The starting design was an antibody Fv directed at an acyl-CoA thioesterase from Nocardioides massiliensis. All structures were computer models, and the effects on binding were predicted from them rather than measured.

Target sequence: MIDVDLVQIHFASYFRWMDLAYSRLLADLGHPLPAILADGRGTPVVDAQCTYLSPVGLGDVVDVCSRVERHGRSSYIVRHDFEHAGRAVATGQVTHVWAVLDGSGAMSEPVPDWIAAAAHSTGAGVRA

Starting design: VH: EVQLQQSGPELVKPGASVKISCKASGYTFTNLYVNWMKQSPEKSLEWIGEIIELFDIITDNQKFKAKATLTVDKSSSTAYMQLKSLTSEDSAVYYCARPLLDYWGQGTSVTVSS VL: DIVLTQSPASLAVSLGQRATISCRASESYGEYPSSYPQWYQQKPGQPPKVLIYAGDRLESGVPARFSGSGSGTDFSLNIHPVEEDDIAMYFCQQDNGEGMTFGGGTKLEIK

In silico complex, binder last:
């Protein structure tokens, strides 16, 4: 949980929160970002969107739930749902690419099985 | 809302080259990432490749590696595909699409006439 | 390369009835439903439009009368009830990470 609050939350705070929530999501999946980078891989962002539903103020506690929602060949979408006091306050979607980084450039690769499994667990779940 | 606007129809002679454009709009602080597809007159669809602006990443279907060259112009948010050494087998409608193929441009018809 | 075989190639269905389009993969290509085929509708002169992703997930804005099912190598698109607006070509598509391939298409007509 991140409290970035003075008077009103700036929209840029949600993007920073999505970055932090993403790092936690990867760690929870057993693949922390430092280990991915050490293996010569990266997960660069190619698109990011955030929809603001209601404002939050100084001292408000904002909860975030993050999940892999969908994937293609080498790209995947991570969804972030933000809540304050049980009320939805923002939603975000960040599109990542699974990439090999080799000092001189990058190449995309198919998403690894554990990303596909994560999308299956959340997207194929018994949600209402 | 993201839009992909492709260049207009091309009628060309065998052996010529053609360059198809795909201009993206409606993105929020993103880098261009497009896929290219070929749809033959009999309606079969084939993936040509992808290009990702952020790291100049190009992934080609091996079948099209000698035929198609993918580029991007960062200043105009436009992806390009150049088809060279055209034959009648290259006559098709060519599409650009988003990474998940969930939105496609309107298509560019290429007709190679002898 | 994984070959996707759609059947039938052409289908005529009465208004209000059920249309079923089959997509069979030449080999099992995905272990997770999140990788299951995507289905497209294509009307004349238009680009393909996504209907279903991950085998059975409805794309936003697509009517609930479209549904997908299947596993392993056998997948289906169902349209029930069929409406006149459904006259189109339908394609399945897979992405096994080695390359994207598409089914040959199914033309749906109204009797």
């Amino acid at each position: 949980m991140i409290d970035v609050d003075l008077v009103q939350i700036h929209f840029a705070s949600y993007f920073r929160w999505m970055d932090l929530a993403y790092s936690r999501l990867l760690a929870d999946l057993g693949h922390p970002l430092p280990a991915i980078l050490a293996d010569g891989r990266g997960t660069p962002v190619v698109d990011a969107q955030c929809t603001y539903l209601s404002p939050v103020g100084l001292g408000d506690v904002v909860d975030v739930c993050s999940r892999v929602e969908r994937h293609g060949r080498s790209s995947y979408i991570v969804r972030h749902d933000f809540e304050h006091a049980g009320r939805a306050v923002a939603t975000g979607q960040v599109t990542h690419v699974w990439a090999v980084l080799d000092g001189s450039g990058a190449m995309s690769e198919p998403v690894p099985d554990w990303i596909a499994a994560a999308a299956h667990s959340t997207g194929a779940g018994v949600r209402a | 809302e993201v839009q992909l606007q492709q260049s207009g129809p091309e009628l060309v002679k065998p052996g010529a080259s053609v360059k198809i454009s795909c201009k993206a709009s409606g993105y929020t602080f993103t880098n261009l990432y497009v896929n290219w597809m070929k749809q033959s007159p009999e309606k079969s669809l084939e993936w040509i490749g992808e290009i990702i602006e952020l790291f100049d990443i190009i992934t080609d279907n091996q079948k099209f590696k000698a035929k198609a060259t993918l580029t991007v112009d960062k200043s105009s948010s436009t992806a390009y595909m150049q088809l060279k050494s055209l034959t009648s087998e290259d006559s098709a409608v060519y599409y650009c699409a988003r990474p998940l193929l969930d939105y496609w441009g309107q298509g560019t018809s290429v007709t190679v006439s002898s | 390369d994984i070959v996707l075989t759609q059947s039938p190639a052409s289908l005529a269905v009465s208004l209000g009835q059920r249309a079923t389009i089959s997509c069979r993969a030449s080999e099992s290509y995905g272990e997770y439903p999140s990788s299951y085929p995507q289905w497209y509708q294509q009307k004349p002169g238009q680009p393909p439009k996504v209907l279903i992703y991950a085998g059975d997930r409805l794309e936003s804005g697509v009517p609930a009368r479209f549904s997908g099912s299947g596993s392993g190598t056998d997948f289906s698109l169902n349209i029930h009830p069929v409406e006149e607006d459904d006259i189109a070509m339908y394609f399945c598509q897979q992405d096994n990470g080695e390359g994207m391939t598409f089914g040959g298409g199914t033309k749906l007509e109204i009797k």

Binder residues are labelled HC (heavy chain) or LC (light chain) and numbered sequentially along each chain, not by an antibody scheme; unlabelled residues are the target's.

CDR-H1 and CDR-H2 covered a largely nonpolar patch formed by Pro44, Val46, Val97, Ala106 and Met107. HC Glu50 and LC Glu59 made salt bridges with Arg73 and Arg70, respectively, while CDR-L1 lay along the helix bearing Asp113, Ala116 and His120.

## Round 1: CDR-L1 and CDR-L2

LC Tyr32Asn replaced a ring lying against Asp113, Ala116 and Ala117, and LC Glu59Asp shortened the partner of Arg70. Predicted binding was essentially unchanged, and neither substitution was kept. LC Asn32 touched only Ala116, while LC Asp59 preserved the salt bridge, suggesting that either acid could serve.

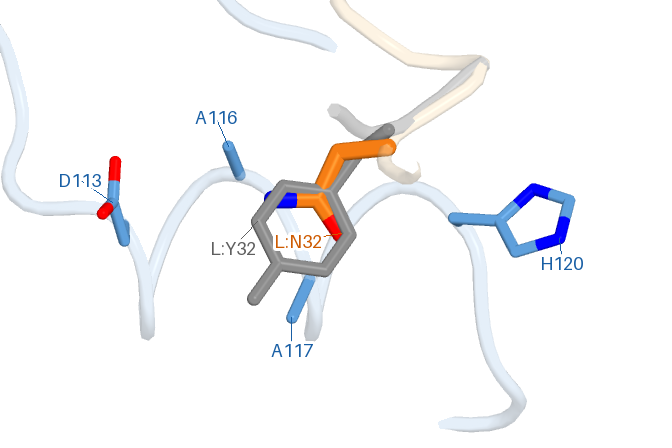
LC Tyr32Asn beside Asp113, Ala116, Ala117 and His120, with the old side chain gray, the new one orange and target residues blue. Here and below, any dashes link polar atoms that lie close in one sampled model; the description keeps to bonds found in a majority of the models.

## Round 2: CDR-L1 and CDR-L3

LC Gly30Ser and LC Glu98Asp altered positions with no persistent target contact. The pair was predicted to enhance affinity and entered the working design. Neither new residue engaged the target steadily, so the contacts did not explain the gain.

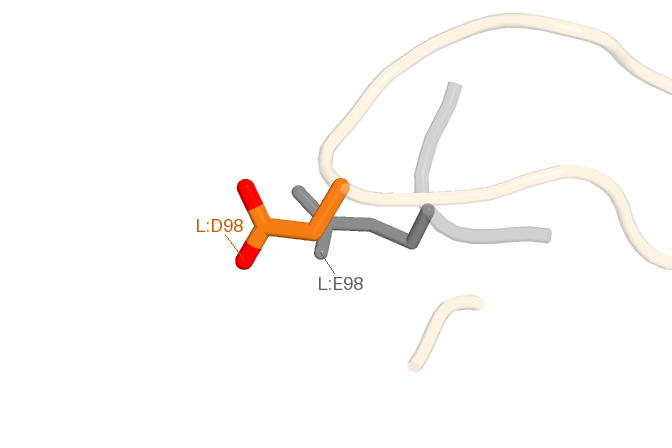
LC Glu98Asp, with no target residue near enough to draw.

## Round 3: CDR-H2 and CDR-L1

HC Thr59Ser changed a hydrogen-bond partner of Ser108, and LC Tyr36Arg a residue without stable contact. Computed affinity stayed about level, and both were set aside. HC Ser59 retained the bond, so the hydroxyl probably mattered more than the methyl. LC Arg36 met His120 through packing and a backbone hydrogen bond, without net benefit.

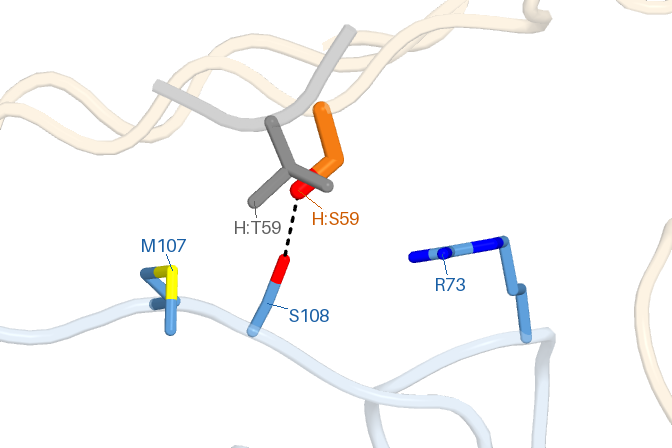
HC Thr59Ser near Arg73, Met107 and Ser108.

## Round 4: Across the heavy-chain loops

HC Thr30Ile and HC Pro99Leu enlarged residues that grazed Asp47 and Ser75, respectively. HC Glu50Tyr replaced the acid bonded to Arg73, Ser74 and Ser108, and HC Ile57Phe a residue resting on Ala106, Met107 and Ser108.

The variant's predicted affinity fell sharply, and it was discarded. Packing expanded and HC Tyr50 still formed hydrogen bonds, but the Arg73 salt bridge vanished and HC Tyr33 lost Ser74 and Val97. Lost charge pairing or crowding may have been responsible.

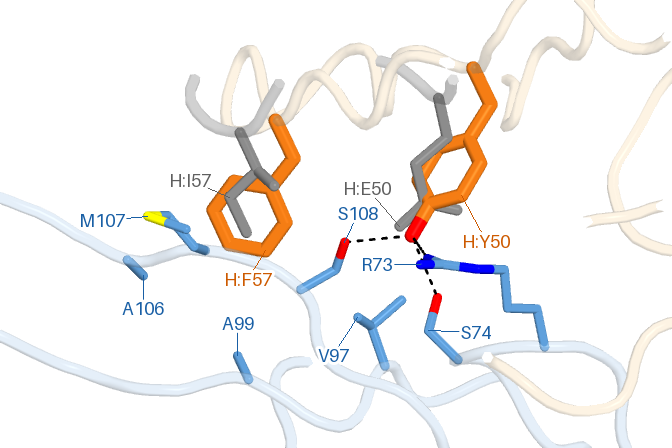
HC Ile57Phe and HC Glu50Tyr among Arg73, Ser74, Val97, Ala106, Met107 and Ser108.

## Round 5: CDR-H2 and CDR-L2

HC Ile57Leu reshaped the side chain covering Ala106, Met107 and Ser108, while LC Asp56Tyr changed a position lacking steady contact. The modelled complex showed impaired binding, and the working design stood. HC Leu57 no longer reached Ser108, and LC Tyr56 found no partner. Isoleucine's branching may have fitted this strand better, although the effects were not separated.

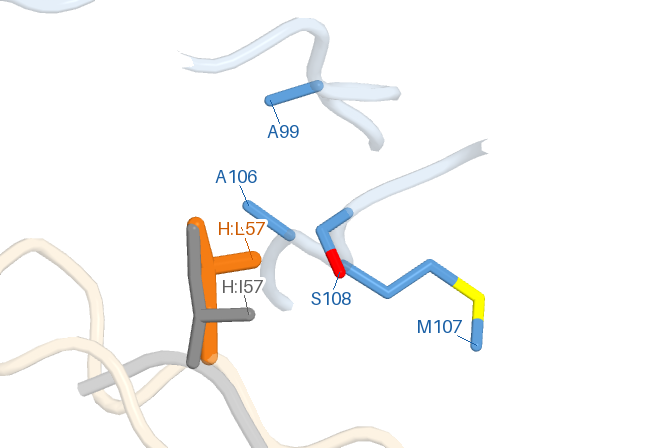
HC Ile57Leu beside Ala106, Met107 and Ser108.

## Round 6: CDR-H2 and the light chain

HC Ile52Pro altered a contact with Val97, and LC Tyr53Gly removed a framework ring from Arg70. LC Arg57Tyr replaced a hydrogen-bond donor to the Ala119 backbone, and LC Tyr36Arg recurred at a position still without stable contact.

The combination was predicted to reduce affinity severely and was rejected. No reliable pose emerged, leaving the new contacts unknown. Proline and glycine could each have disturbed the local backbone.

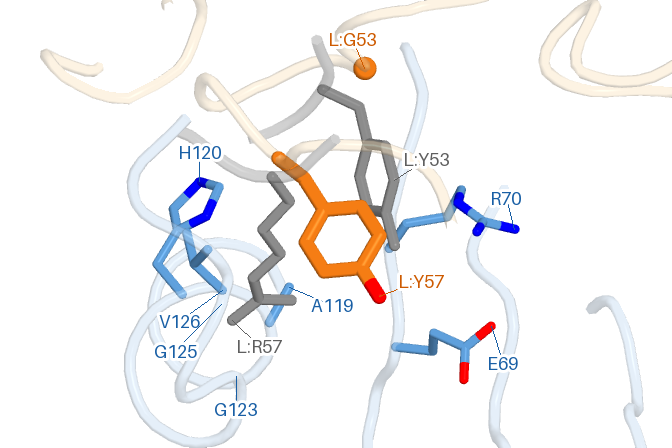
LC Arg57Tyr and LC Tyr53Gly near Glu69, Arg70, Ala119 and His120.

## Round 7: CDR-L1 and CDR-L3

LC Tyr32Val and LC Asp95Ile substituted residues lying against Asp113 and Arg73, respectively. Expected affinity hardly moved, and neither was adopted. LC Val32 touched Ala116 instead, and LC Ile95 contacted Gly72 and Arg73, suggesting that LC position 95 could serve through packing without a charge.

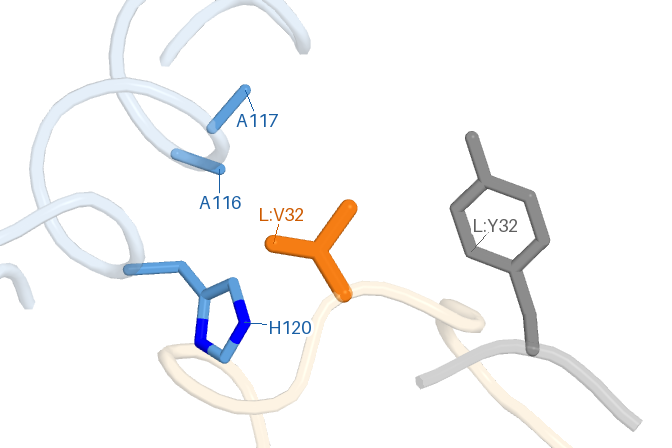
LC Tyr32Val near Ala116, Ala117 and His120, with the old binder laid onto the new pose.

## Round 8: The CDR-H2 tip

HC Leu54Ile changed a residue that only brushed Val45 and Val46, and HC Phe55Leu a ring resting on Pro44. Predicted affinity increased, and both were carried forward. HC Ile54 settled against Val46, and HC Leu55 spanned Pro44, Val46 and Val97. The aliphatic pair probably fitted this nonpolar patch more closely, outweighing a lost hydrogen bond between HC Tyr33 and Ser74.

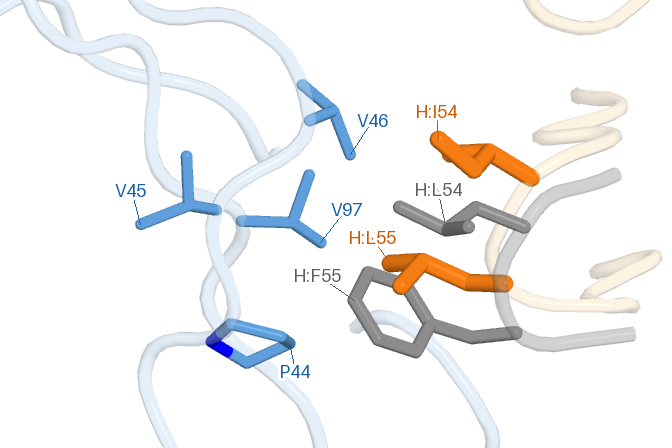
HC Phe55Leu and HC Leu54Ile against Pro44, Val45, Val46 and Val97.

## Round 9: CDR-H2 and CDR-L3

HC Leu55Arg put a charge into the contact with Pro44, Val46 and Val97, and LC Asp95Ser shortened a residue touching Gly72 and Arg73. Modelled binding weakened, and both were dropped. The pose shifted: HC Arg55 merely skimmed Leu101 and Ala106, HC Ile54 moved from Val46 to Pro44, and LC Ser95 kept only Arg73. The nonpolar patch probably could not accommodate the charge.

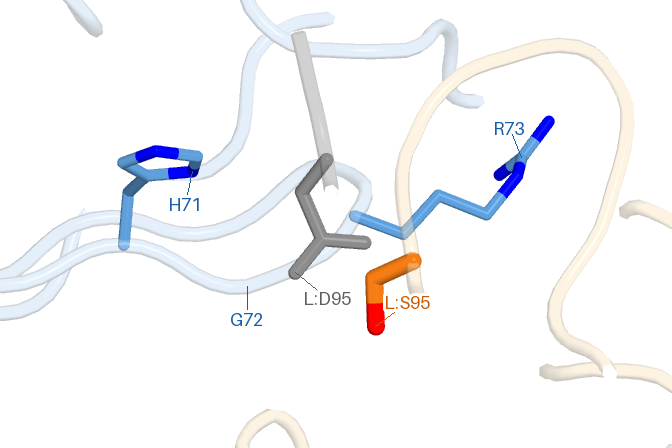
LC Asp95Ser beside His71, Gly72 and Arg73.

## Round 10: CDR-H3 and CDR-L2

HC Leu100Pro replaced a side chain lying against Arg70 and His71, while LC Gly55Asn changed a residue with no regular contact. The pair was computed to lower affinity and was not retained. HC Pro100 lost His71 and LC Asn55 gained nothing, although new hydrogen bonds formed elsewhere. Proline's shorter reach, or the loss of glycine's flexibility, was a plausible cause.

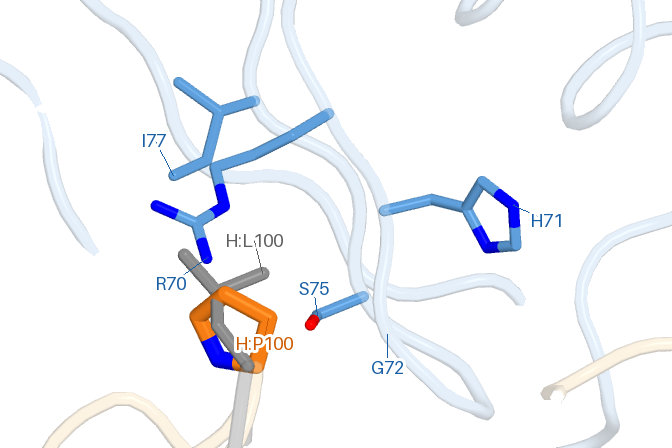
HC Leu100Pro near Arg70, His71 and Gly72.

## Round 11: CDR-H3 and the light-chain framework

HC Pro99Trp enlarged a residue at the fringe of Gly72, Arg73 and Ser75, and LC Tyr53Ala removed the ring against Arg70. Predicted affinity was about the same, so the working design stayed. HC Trp99 reached Gly72, Ser75, Tyr76, Ile77 and Thr95, but LC Ala53 scarcely met Arg70, HC Tyr33 lost Val97 and HC Leu100 lost His71. Gains and losses may have cancelled.

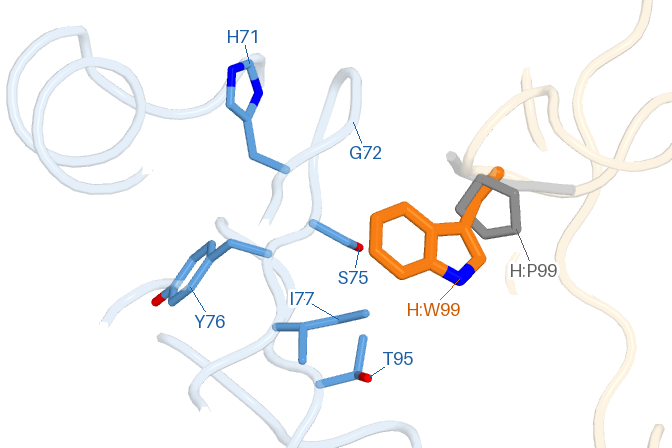
HC Pro99Trp among Gly72, Ser75, Tyr76, Ile77 and Thr95.

## Round 12: CDR-H2 and CDR-H3

HC Ile54Val trimmed the contact with Val46, and HC Leu100Asp made the neighbour of Arg70 and His71 acidic. The variant's computed affinity decreased, and it was abandoned. HC Val54 still touched Val46. HC Asp100 gained a salt bridge with Arg70 and a hydrogen bond to the Gly72 backbone but, like proline, lost His71. These polar bonds may not have repaid the lost packing and the cost of desolvating an acid.

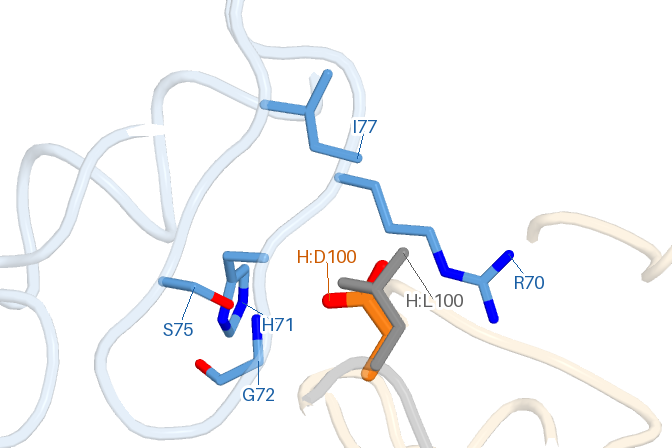
HC Leu100Asp beside Arg70, His71 and Gly72.

## Round 13: CDR-H1, CDR-H3 and CDR-L3

HC Asn31Asp altered a hydrogen-bond partner of the Val46 backbone. HC Pro99Ile, HC Asp102Glu and LC Asn96His changed marginal contacts around Ser75, Arg70 and Pro110, respectively.

Binding was predicted to suffer, and none was kept. HC Ile99 leaned on Ser75, while HC Glu102 and LC His96 remained peripheral. HC Asp31, whose carboxylate could not donate a hydrogen bond, disengaged; HC Tyr33 lost Ser75 and Val97, and HC Thr59 its bond to the Ser108 backbone. Any of these losses could have contributed.

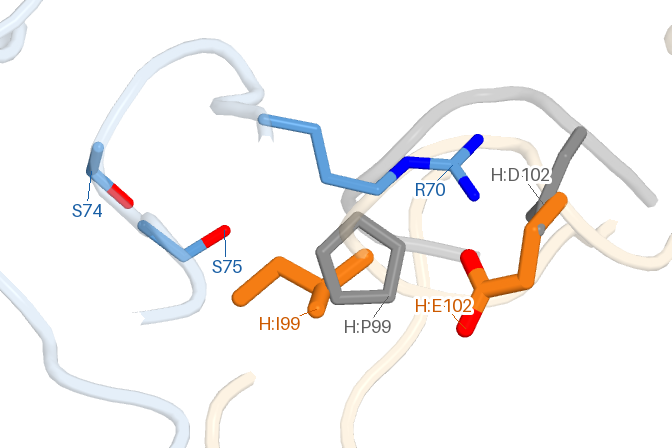
HC Pro99Ile and HC Asp102Glu near Arg70, Ser74 and Ser75.

## Round 14: CDR-H1, CDR-L1 and CDR-L2

HC Phe29Ser, LC Ser35Leu and LC Pro37Leu changed residues then lacking steady contact. LC Arg57Ile removed hydrogen bonds to the backbones of Glu69 and Ala119.

The set was predicted to enhance affinity and joined the working design. LC Leu35 covered Ala116, Ala117 and His120 and bonded to His71 through its backbone, while LC Ile57 lay against His120, Gly123 and Ala124. LC Tyr36 shifted from His120 to His71 and Val111; HC Ser29 and LC Leu37 made no lasting contact. Nonpolar coverage of the helical surface probably helped, though no substitution was tested alone.

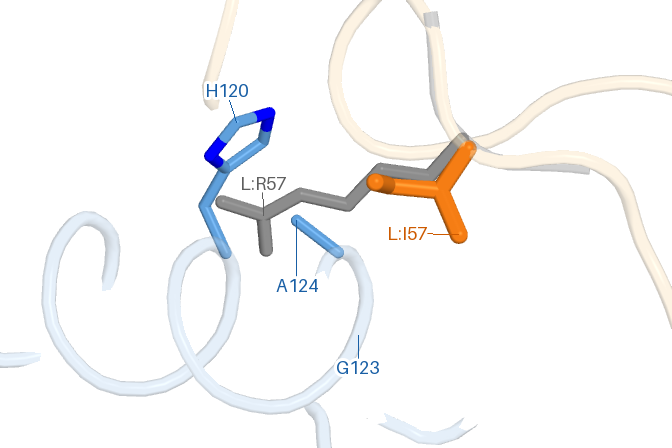
LC Arg57Ile against His120, Gly123 and Ala124, with the old binder laid onto the new pose.

## The final design and the target's preferences

The best design combined the substitutions of rounds 2, 8 and 14. Its interface was modelled with confidence, and its predicted binding far exceeded that of the start.

Final design: VH: EVQLQQSGPELVKPGASVKISCKASGYTSTNLYVNWMKQSPEKSLEWIGEIIEILDIITDNQKFKAKATLTVDKSSSTAYMQLKSLTSEDSAVYYCARPLLDYWGQGTSVTVSS VL: DIVLTQSPASLAVSLGQRATISCRASESYSEYPSLYLQWYQQKPGQPPKVLIYAGDILESGVPARFSGSGSGTDFSLNIHPVEEDDIAMYFCQQDNGDGMTFGGGTKLEIK

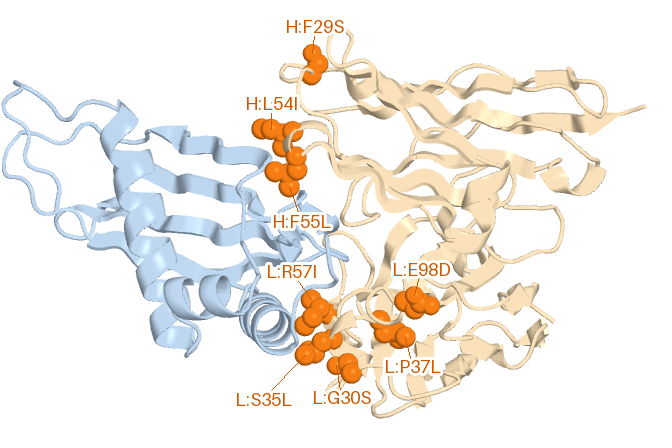
The final complex, with the target pale blue, the binder pale orange and side chains differing from the start as orange spheres.

The predictions favored aliphatic side chains on two surfaces: HC Ile54 and HC Leu55 over Pro44, Val46 and Val97, and LC Leu35 and LC Ile57 along the helical stretch from Ala116 to Ala124. They also favored retaining HC Tyr33 and HC Ile52 on Val97, HC Ile57 on Ala106 and Met107, and HC Leu100 against Arg70 and His71.

Around this packing, the preferred models kept acids at HC 50 and LC 59 for Arg73 and Arg70, a hydroxyl at HC 59 for Ser108, and HC Asn31 for the Val46 backbone. LC Ser30 and LC Tyr36 ultimately hydrogen-bonded to Asp113, whereas LC positions 32 and 95 had appeared tolerant.

With the caution that every round combined substitutions, the predictions argued against charge at HC 31, 55 or 100, proline at HC 52 or 100, losing the acid at HC 50, and trading away established packing for additional polar bonds.